Editing a Minibinder Against a Plant Fe2OG Dioxygenase

The target is an Fe2OG dioxygenase domain-containing protein from Pentapetalae, a group of flowering plants, and the sequence may cover just one domain.

Target sequence: MLYAEIELSLSLSLCGSKTMHSYTEKLSELDQMIRRMILESLGTTSRRLRVMKYAAPRTTDDQIGLAPHTDKIFLTILCQNDVHGLQVQTKHGEWFSARPSPNSFTVMIGDSLYAWVNGSLHSLCHQVMISGNEVRYSAALFSIPKGGYIIKAPNELVDEEHPLLFQAL

The 77-residue starting binder: MKAREFGDLLARRYRRLYPGSTARFDKEERDGRVIRYRWSLYRRRRGRRLRLTLDVFAMPDDPYPQLLHFRQEEVPE

Backbone model:
């Protein structure tokens, strides 16, 4: 979440509140569907919207737009303009480019959900690498766990290789 | 849970969320170092037919879910 706060202010200024409201509603509906599909519960997270702008490189060399990290939260739902840059890291340290088709949303698992399901879903290290001559825009809706509400992982995500980390909460 | 199983789980939960919906596993494709598992999930909303395309990504040597893509679009009858 380190680069987004300035861009949120710019997005609200540029788009107006009506446009921002419609965009947020679309993401909220998708977030609710995805959370119900993955978690079976809607009442365990709050939402935070971030809008990011990555300037085009001044040279032909690739530039780090956002350093390697994992998301600390539950889920990230990401959409972007048609300028790619998101890369995810394999367990062997290799990077591959996430290239969504137009009008697609990318969903990433955060550290909190990884821990909650004891590794049954993987939280990937990812970065943003900027190349070419175009500005990249993205919007991310973060699903953040509410304190004390998430007690039990869905039964289907618990198995012998990924047992619950805690019981009776 | 492996990526194919996870996508099957999500498809079943989609059908539970939307009575009358259908779900179909479409294909598994290898694209370089990633494997994409794709489902088509259909429902009706206010007289319109919607398709949710679900992609679950894995790797040949790491079969757990790595990344998901969702795309919802209105489709013809």
């Amino acid at each position: 979440m380190l680069y987004a706060e300035i861009e949120l202010s710019l997005s609200l200024s540029l788009c107006g509140s009506k446009t921002m409201h419609s965009y947020t509603e679309k993401l909220s509906e998708l977030d609710q569907m995805i959370r119900r599909m993955i978690l079976e519960s809607l009442g365990t997270t709050s939402r935070r919207l971030r809008v990011m702008k990555y300037a085009a490189p001044r040279t032909t060399d690739d530039q780090i737009g956002l350093a390697p990290h994992t998301d600390k939260i539950f889920l990230t739902i990401l959409c972007q303009n048609d300028v790619h840059g998101l890369q995810v890291q394999t367990k062997h340290g290799e990077w591959f480019s996430a290239r969504p088709s137009p009008n697609s949303f990318t969903v990433m698992i955060g550290d909190s959900l990884y821990a909650w399901v004891n590794g049954s879903l993987h939280s990937l290290c990812h970065q943003v690498m900027i190349s070419g001559n175009e500005v990249r825009y993205s919007a991310a809706l973060f699903s953040i766990p509410k304190g004390g509400y998430i007690i039990k992982a869905p039964n289907e995500l618990v198995d012998e290789e990924h047992p619950l980390l805690f019981q009776a909460l | 849970m492996k990526a194919r199983e996870f996508g099957d789980l999500l498809a079943r939960r989609y059908r539970r969320l939307y009575p009358g919906s259908t779900a179909r596993f479409d294909k598994e494709e290898r694209d370089g170092r990633v494997i994409r598992y794709r489902w088509s999930l259909y429902r009706r909303r206010r007289g319109r037919r919607l398709r949710l395309t679900l992609d679950v990504f894995a790797m040949p040597d790491d079969p757990y879910p790595q990344l998901l893509h969702f795309r919802q679009e209105e489709v013809p009858e």

The target's site includes a helix bearing Met33, Met37 and Ile38, a strand running through Phe105 and Val107, and a patch around Thr90, Phe96 and Leu124. All structures and binding outcomes here are computed by prediction, not measured. Each mutant is made from, and compared with, the reference: the best design so far. Edits always refer to the binder.

Do L10I, L68E and F70A improve predicted binding, or are they a liability? They're a major liability. The binder's Phe70 rests on target Ile34, Met37 and Val107, whereas alanine touches only Leu30, although backbone pairing with target Phe105 survives. Binder Ile10 also loses target Ile38. Reduced hydrophobic burial is a likely cause.

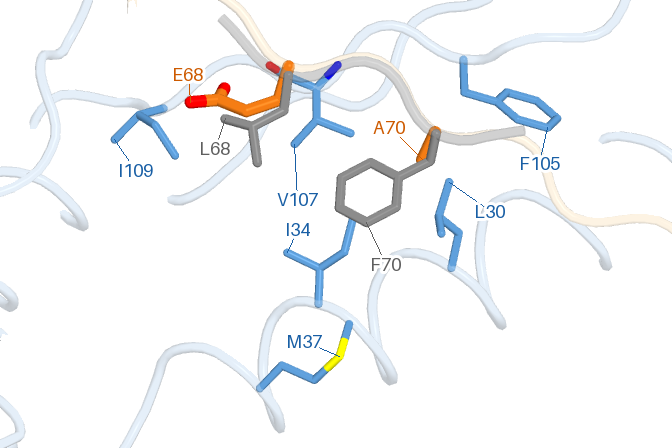
F70A and L68E near target Ile34, Met37 and Val107, with old side chains gray, new ones orange and target residues blue. Each close-up shows one of several predicted models, with close polar atoms joined by dashes; some don't hold up in repeat predictions, and the text doesn't count them.

Compared with the reference, does the Y37H, R45K, Y64T mutant have better predicted binding? No, it is on a par, and the reference stays. Binder position 37 has no steady contact either way, and Lys45 preserves the salt bridge to target Glu29. Threonine at 64 keeps target His122 but gives up Glu161 and His162, suggesting that those contacts are dispensable.

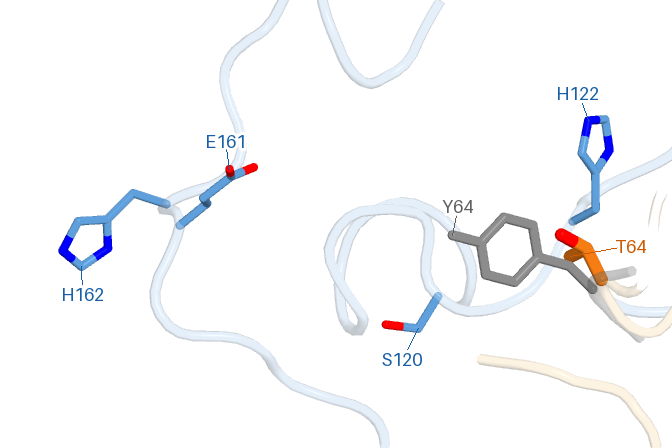
Y64T beside target His122, Glu161 and His162.

Would you keep or drop the R33P, R36V, R45K mutant? Keep it; predicted binding improves, making it the new reference. In a binder loop, Pro33 trades a salt bridge with target Glu94 for packing on Phe96, whose aromatic face suits a proline ring. Binder Val36 makes no steady contact, and Lys45 still pairs with target Glu29. Proline is a plausible contributor, though it is not tested alone.

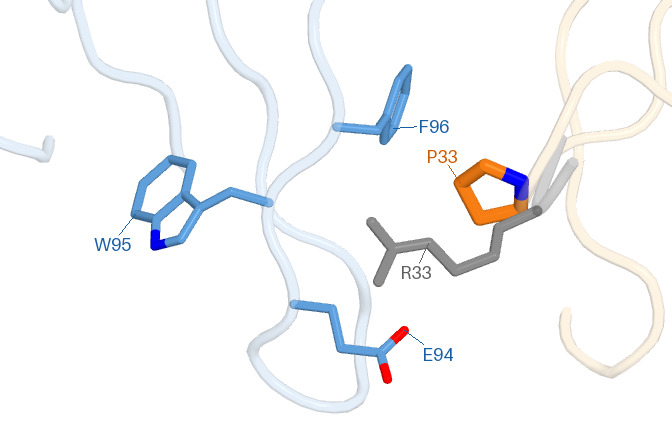
R33P beside target Glu94 and Phe96.

Are F6P, Y64R and Q72N a help or a liability? They're a predicted liability. Proline removes the packing of binder Phe6 on target Leu121 and Leu157, and may distort the binder's first helix. Arginine at 64 hydrogen-bonds to target His122 but loses Glu161 and His162, while position 72 remains marginal.

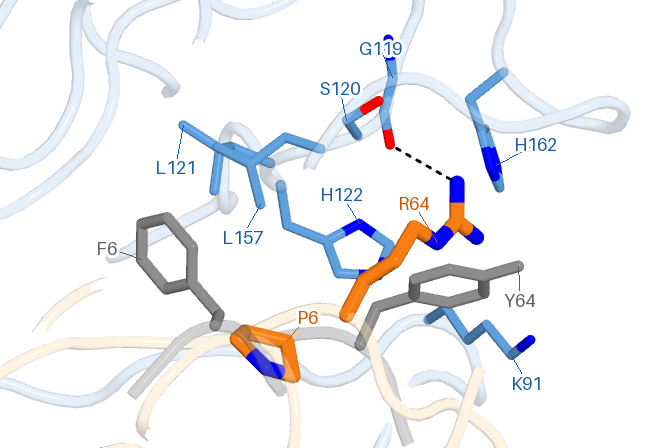
Y64R and F6P near target Leu121, His122 and Leu157.

Does the F6L, R16W, D62N mutant improve on the reference? No, predicted binding declines sharply. The smaller binder Leu6 holds target Leu121 but not Leu157, and binder Arg13 loses its bonds to target Ile38 and Glu156. Binder Trp16 finds no steady partner, and Asn62 still touches target Lys91. The binder's helix may sit less snugly.

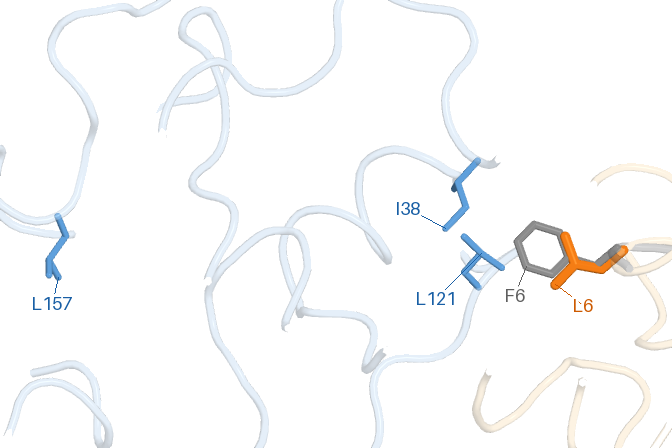
F6L near target Ile38, Leu121 and Leu157.

Should P33K, D61F and F70K be kept or dropped? Drop them; predicted binding suffers badly, and no reliable pose emerges. The replaced residues had packed on target Phe96, hydrogen-bonded to His92 and nestled among Ile34, Met37 and Val107, respectively. Lysine's charge probably suits that last, greasy spot poorly.

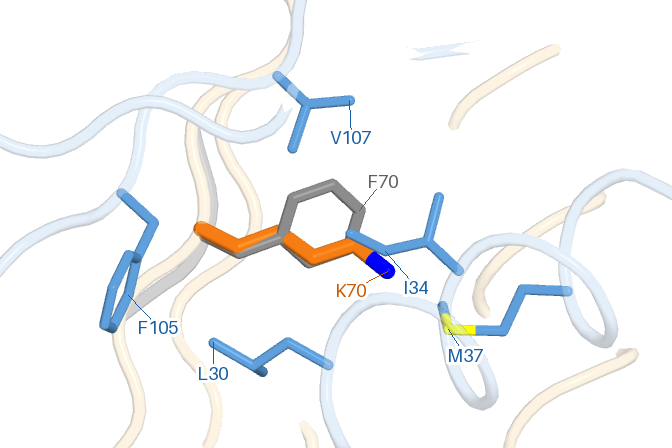
F70K with target Ile34, Met37 and Val107.

Do L10T, R16N and L52F strengthen predicted binding, or weaken it? They weaken it. Binder Phe52 adds target Met37 to its contact with Met33, and position 16 stays uninvolved. However, threonine at 10 no longer reaches target Ile38, and this shorter, more polar side chain may cost more than the added ring returns.

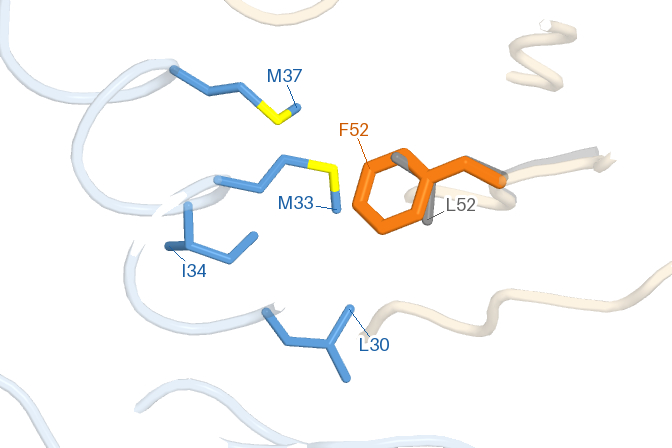
L52F beside target Met33 and Met37.

Against the reference, is the Y64T, L68A, H69R mutant predicted to bind better? No, far worse. On the binder's pairing strand, Ala68 keeps the backbone bond to target Val107 but loses side-chain packing there. Binder Arg69 abandons target Pro100 and Thr106 for Ser101, Ser104 and the Arg99 backbone. Since Y64T appeared earlier in a neutral mutant, the strand edits are the likelier culprits.

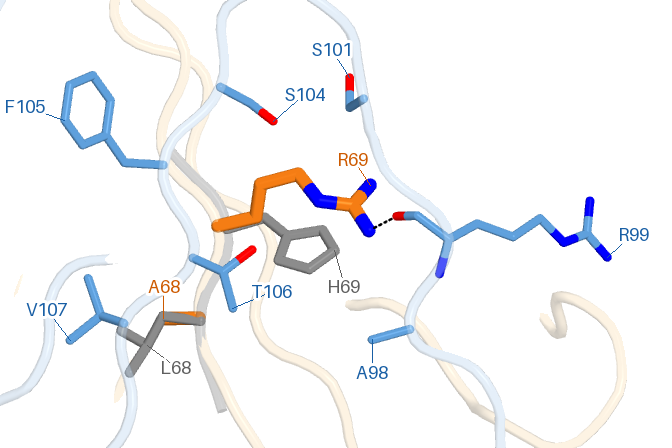
H69R and L68A near target Arg99, Thr106 and Val107.

Would you keep the M59F, L68R, H69R mutant? Drop it; predicted binding suffers. Binder Phe59 covers target Thr90 and Phe96, as methionine did. Binder Arg68 shifts its packing from target Val107 to Ile109, bringing charge to a nonpolar surface, and Arg69 again leaves Pro100 and Thr106. The strand edits again look responsible.

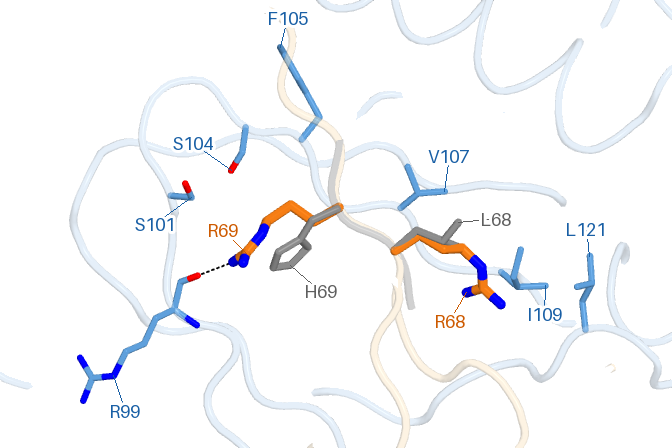
H69R and L68R near target Arg99, Val107 and Ile109.

Are F6Y, D62G and F70K an improvement or a liability? They're a severe predicted liability. Binder Tyr6 retains target Leu121 and Leu157, while Gly62 only grazes Lys91. Binder Lys70 keeps its backbone pairing and touches target Ile34, but loses Met37 and Val107. Backbone bonding apparently cannot substitute for the ring's packing.

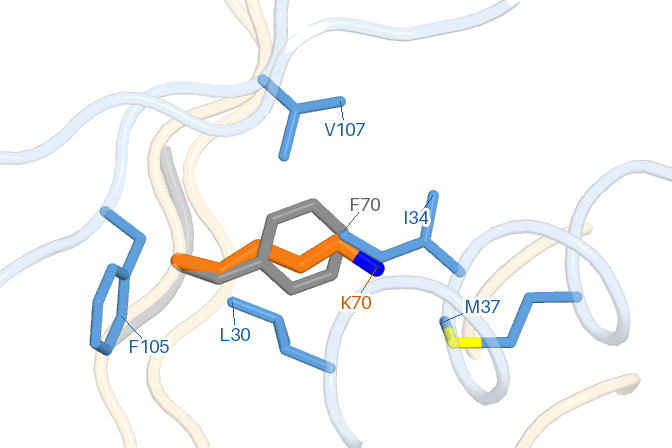
F70K among target Ile34, Met37, Phe105 and Val107.

Does the L41F, K45N, H69W mutant outperform the reference? No, predicted binding is comparable, so these edits are not carried forward. Binder Trp69 preserves histidine's contacts with target Pro100 and Thr106, including the hydrogen bond, and adds Ala98 and Arg99. Binder Phe41 settles against target Met37, while Asn45 forfeits the Glu29 salt bridge. Gains and losses may cancel, or each may be minor.

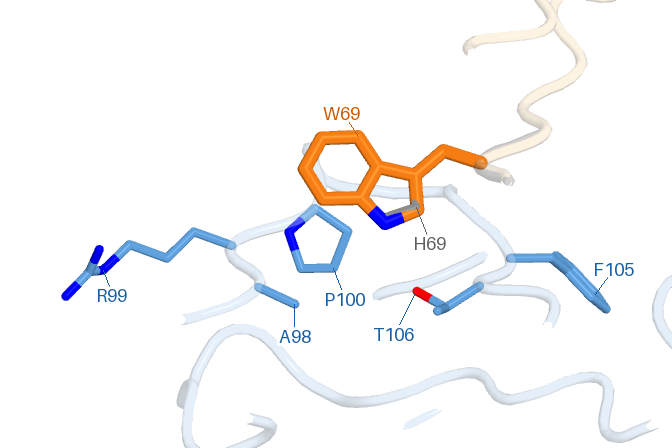
H69W beside target Ala98, Pro100 and Thr106.

Is the Y14P, V34E, Q72V mutant one to keep or drop? Drop it; predicted binding falls steeply, with no trustworthy pose. In the reference, binder Tyr14 lies on target Met33 and Met37, Val34 touches Phe96, and Gln72 is peripheral. Proline removes an aromatic ring and probably disrupts the binder's helix, though the other edits may contribute.

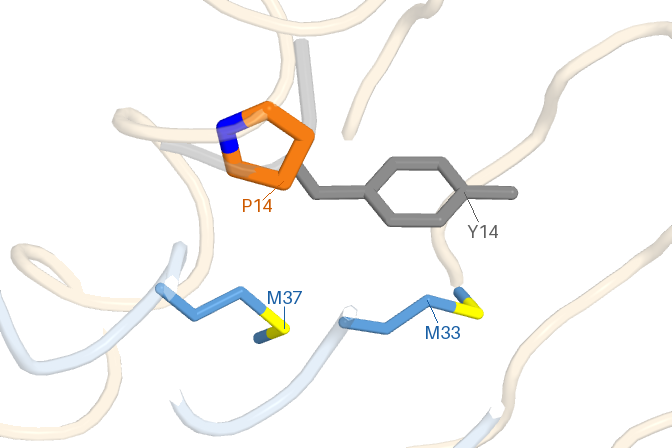
Y14P with target Met33 and Met37.

Do F6M, Y18N and L67N help predicted binding or hurt it? They hurt it greatly, and the pose shifts. Binder Met6 and Asn18 retain their predecessors' partners, but Asn67 moves from target Thr106 to Leu124. A polar side chain here may unsettle the binder's pairing strand.

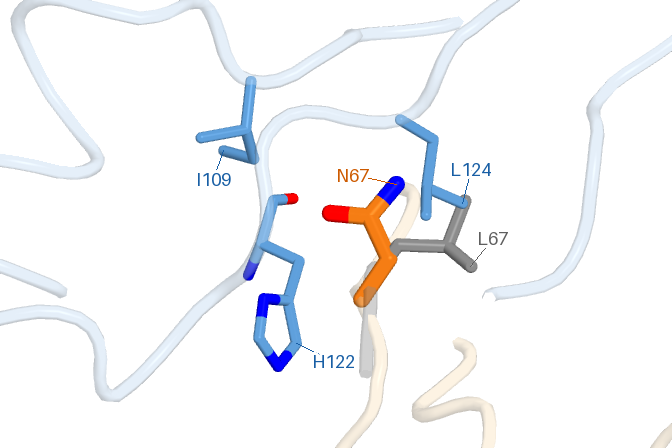
L67N near target His122 and Leu124, with the old binder laid onto the new pose.

Relative to the reference, does predicted binding rise with F6A, L10K and L67I? No, it drops markedly. Binder Ala6 loses target Leu121 and Leu157, and Lys10 still reaches Met37 and Ile38 but brings a charge to them. Binder Ile67 leaves target Thr106 for Val88 and Leu124. Any of these could loosen the fit.

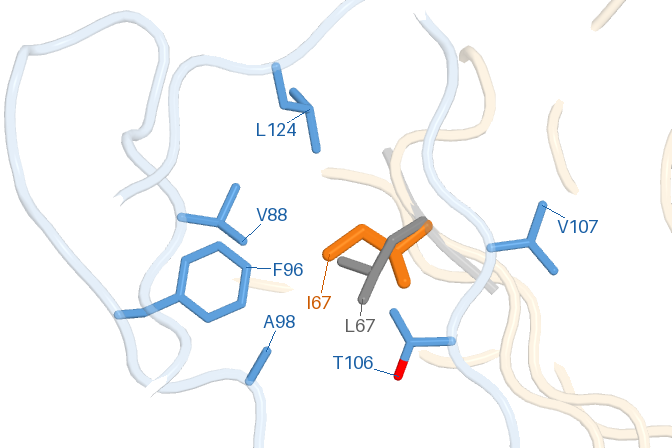
L67I near target Val88, Thr106 and Leu124.

Would you keep or drop V34Q, M59F and Q66N? Keep them; predicted binding improves, and this mutant becomes the reference. Binder Phe59 now spans target Thr90, Phe96 and Leu124, while Gln34 and Asn66 maintain the contacts with Phe96 and Leu124, respectively. Binder Phe70 also gains target Ile38. Broader packing may explain the gain, but M59F also appeared in a weaker mutant and cannot take sole credit.

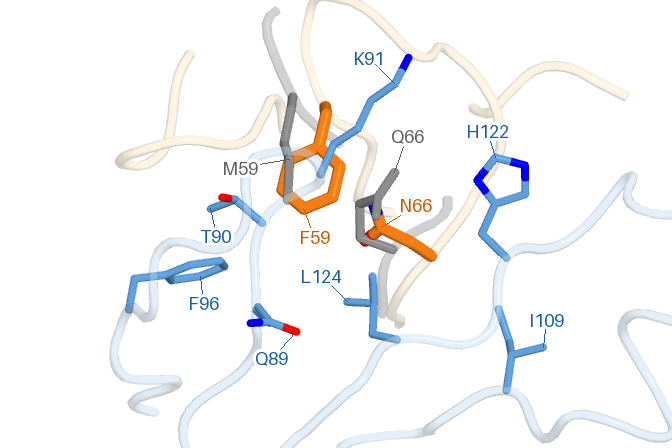
M59F and Q66N near target Thr90, Phe96 and Leu124.

Are R13H, K45N and F59L an asset or a liability? They're a large predicted liability. Binder Arg13 hydrogen-bonds to the backbone of target Met37 and Ile38 and forms a salt bridge with Glu40; the shorter histidine holds only Met37. Binder Leu59 loses target Phe96 and Leu124. Asn45 loses target Glu29, as it did in a neutral mutant, so the other edits probably matter more.

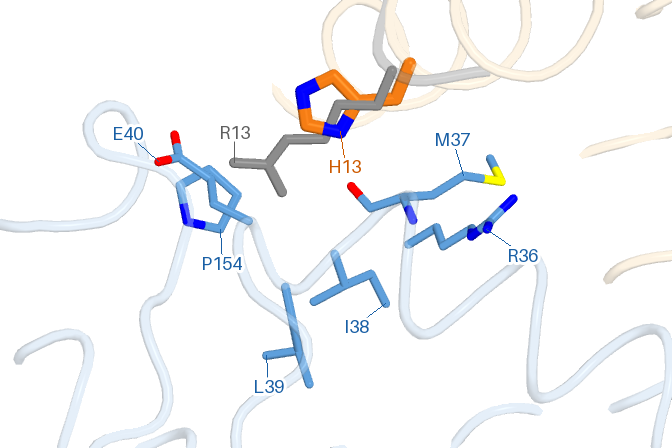
R13H beside target Met37, Ile38 and Glu40.

Does the L10E, F59R, F70V mutant bind better than the reference in the prediction? No, much worse. Binder Glu10 loses target Ile38, Arg59 retains only Thr90, and Val70 exchanges its hydrophobic cluster for Leu30. Adding charge or removing bulk probably suits these largely nonpolar surfaces poorly.

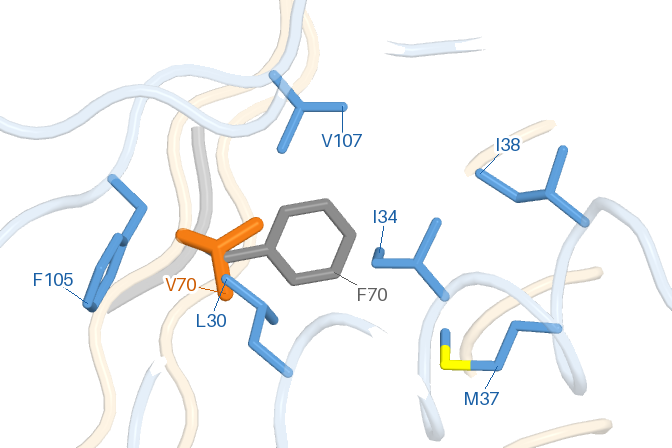
F70V near target Leu30, Ile34, Met37 and Val107.

The best design overall carries R33P, V34Q, R36V, R45K, M59F and Q66N. It is predicted to bind better than the start, with a confidently modelled interface.

Final sequence: MKAREFGDLLARRYRRLYPGSTARFDKEERDGPQIVYRWSLYRRKRGRRLRLTLDVFAFPDDPYPNLLHFRQEEVPE

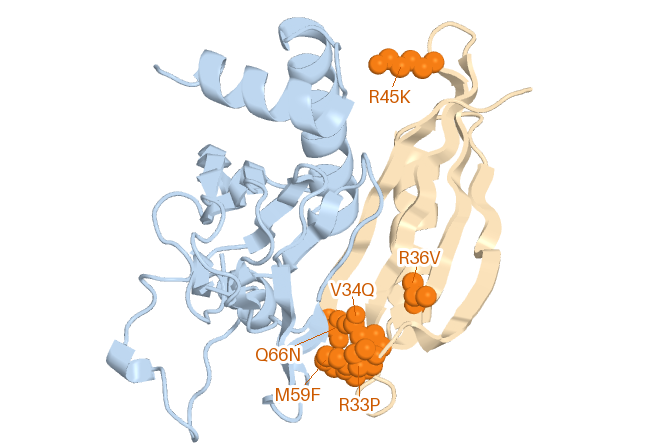
The final complex, with the target pale blue, the binder pale orange and side chains that differ from the start as orange spheres.

What does this target want? With the caution that edits always come in groups, the predictions favor a binder strand paired with target Phe105 and Val107, carrying Phe70 against Ile34, Met37 and Ile38. That strand does best with leucines at 67 and 68, and at 69 a hydrogen-bonding ring, histidine or tryptophan, facing target Pro100 and Thr106.

On the binder's helix, the predictions favor Phe6 against target Leu121, Leu10 and Tyr14 over Met37, and Arg13 reaching the target's backbone and Glu40. Binder Pro33 and Phe59 suit the patch around target Phe96, while positions 45 and 64 appear more forgiving. The changes to avoid are prolines within the helix, arginine at 69, and small or charged replacements at 10, 59, 68 and 70.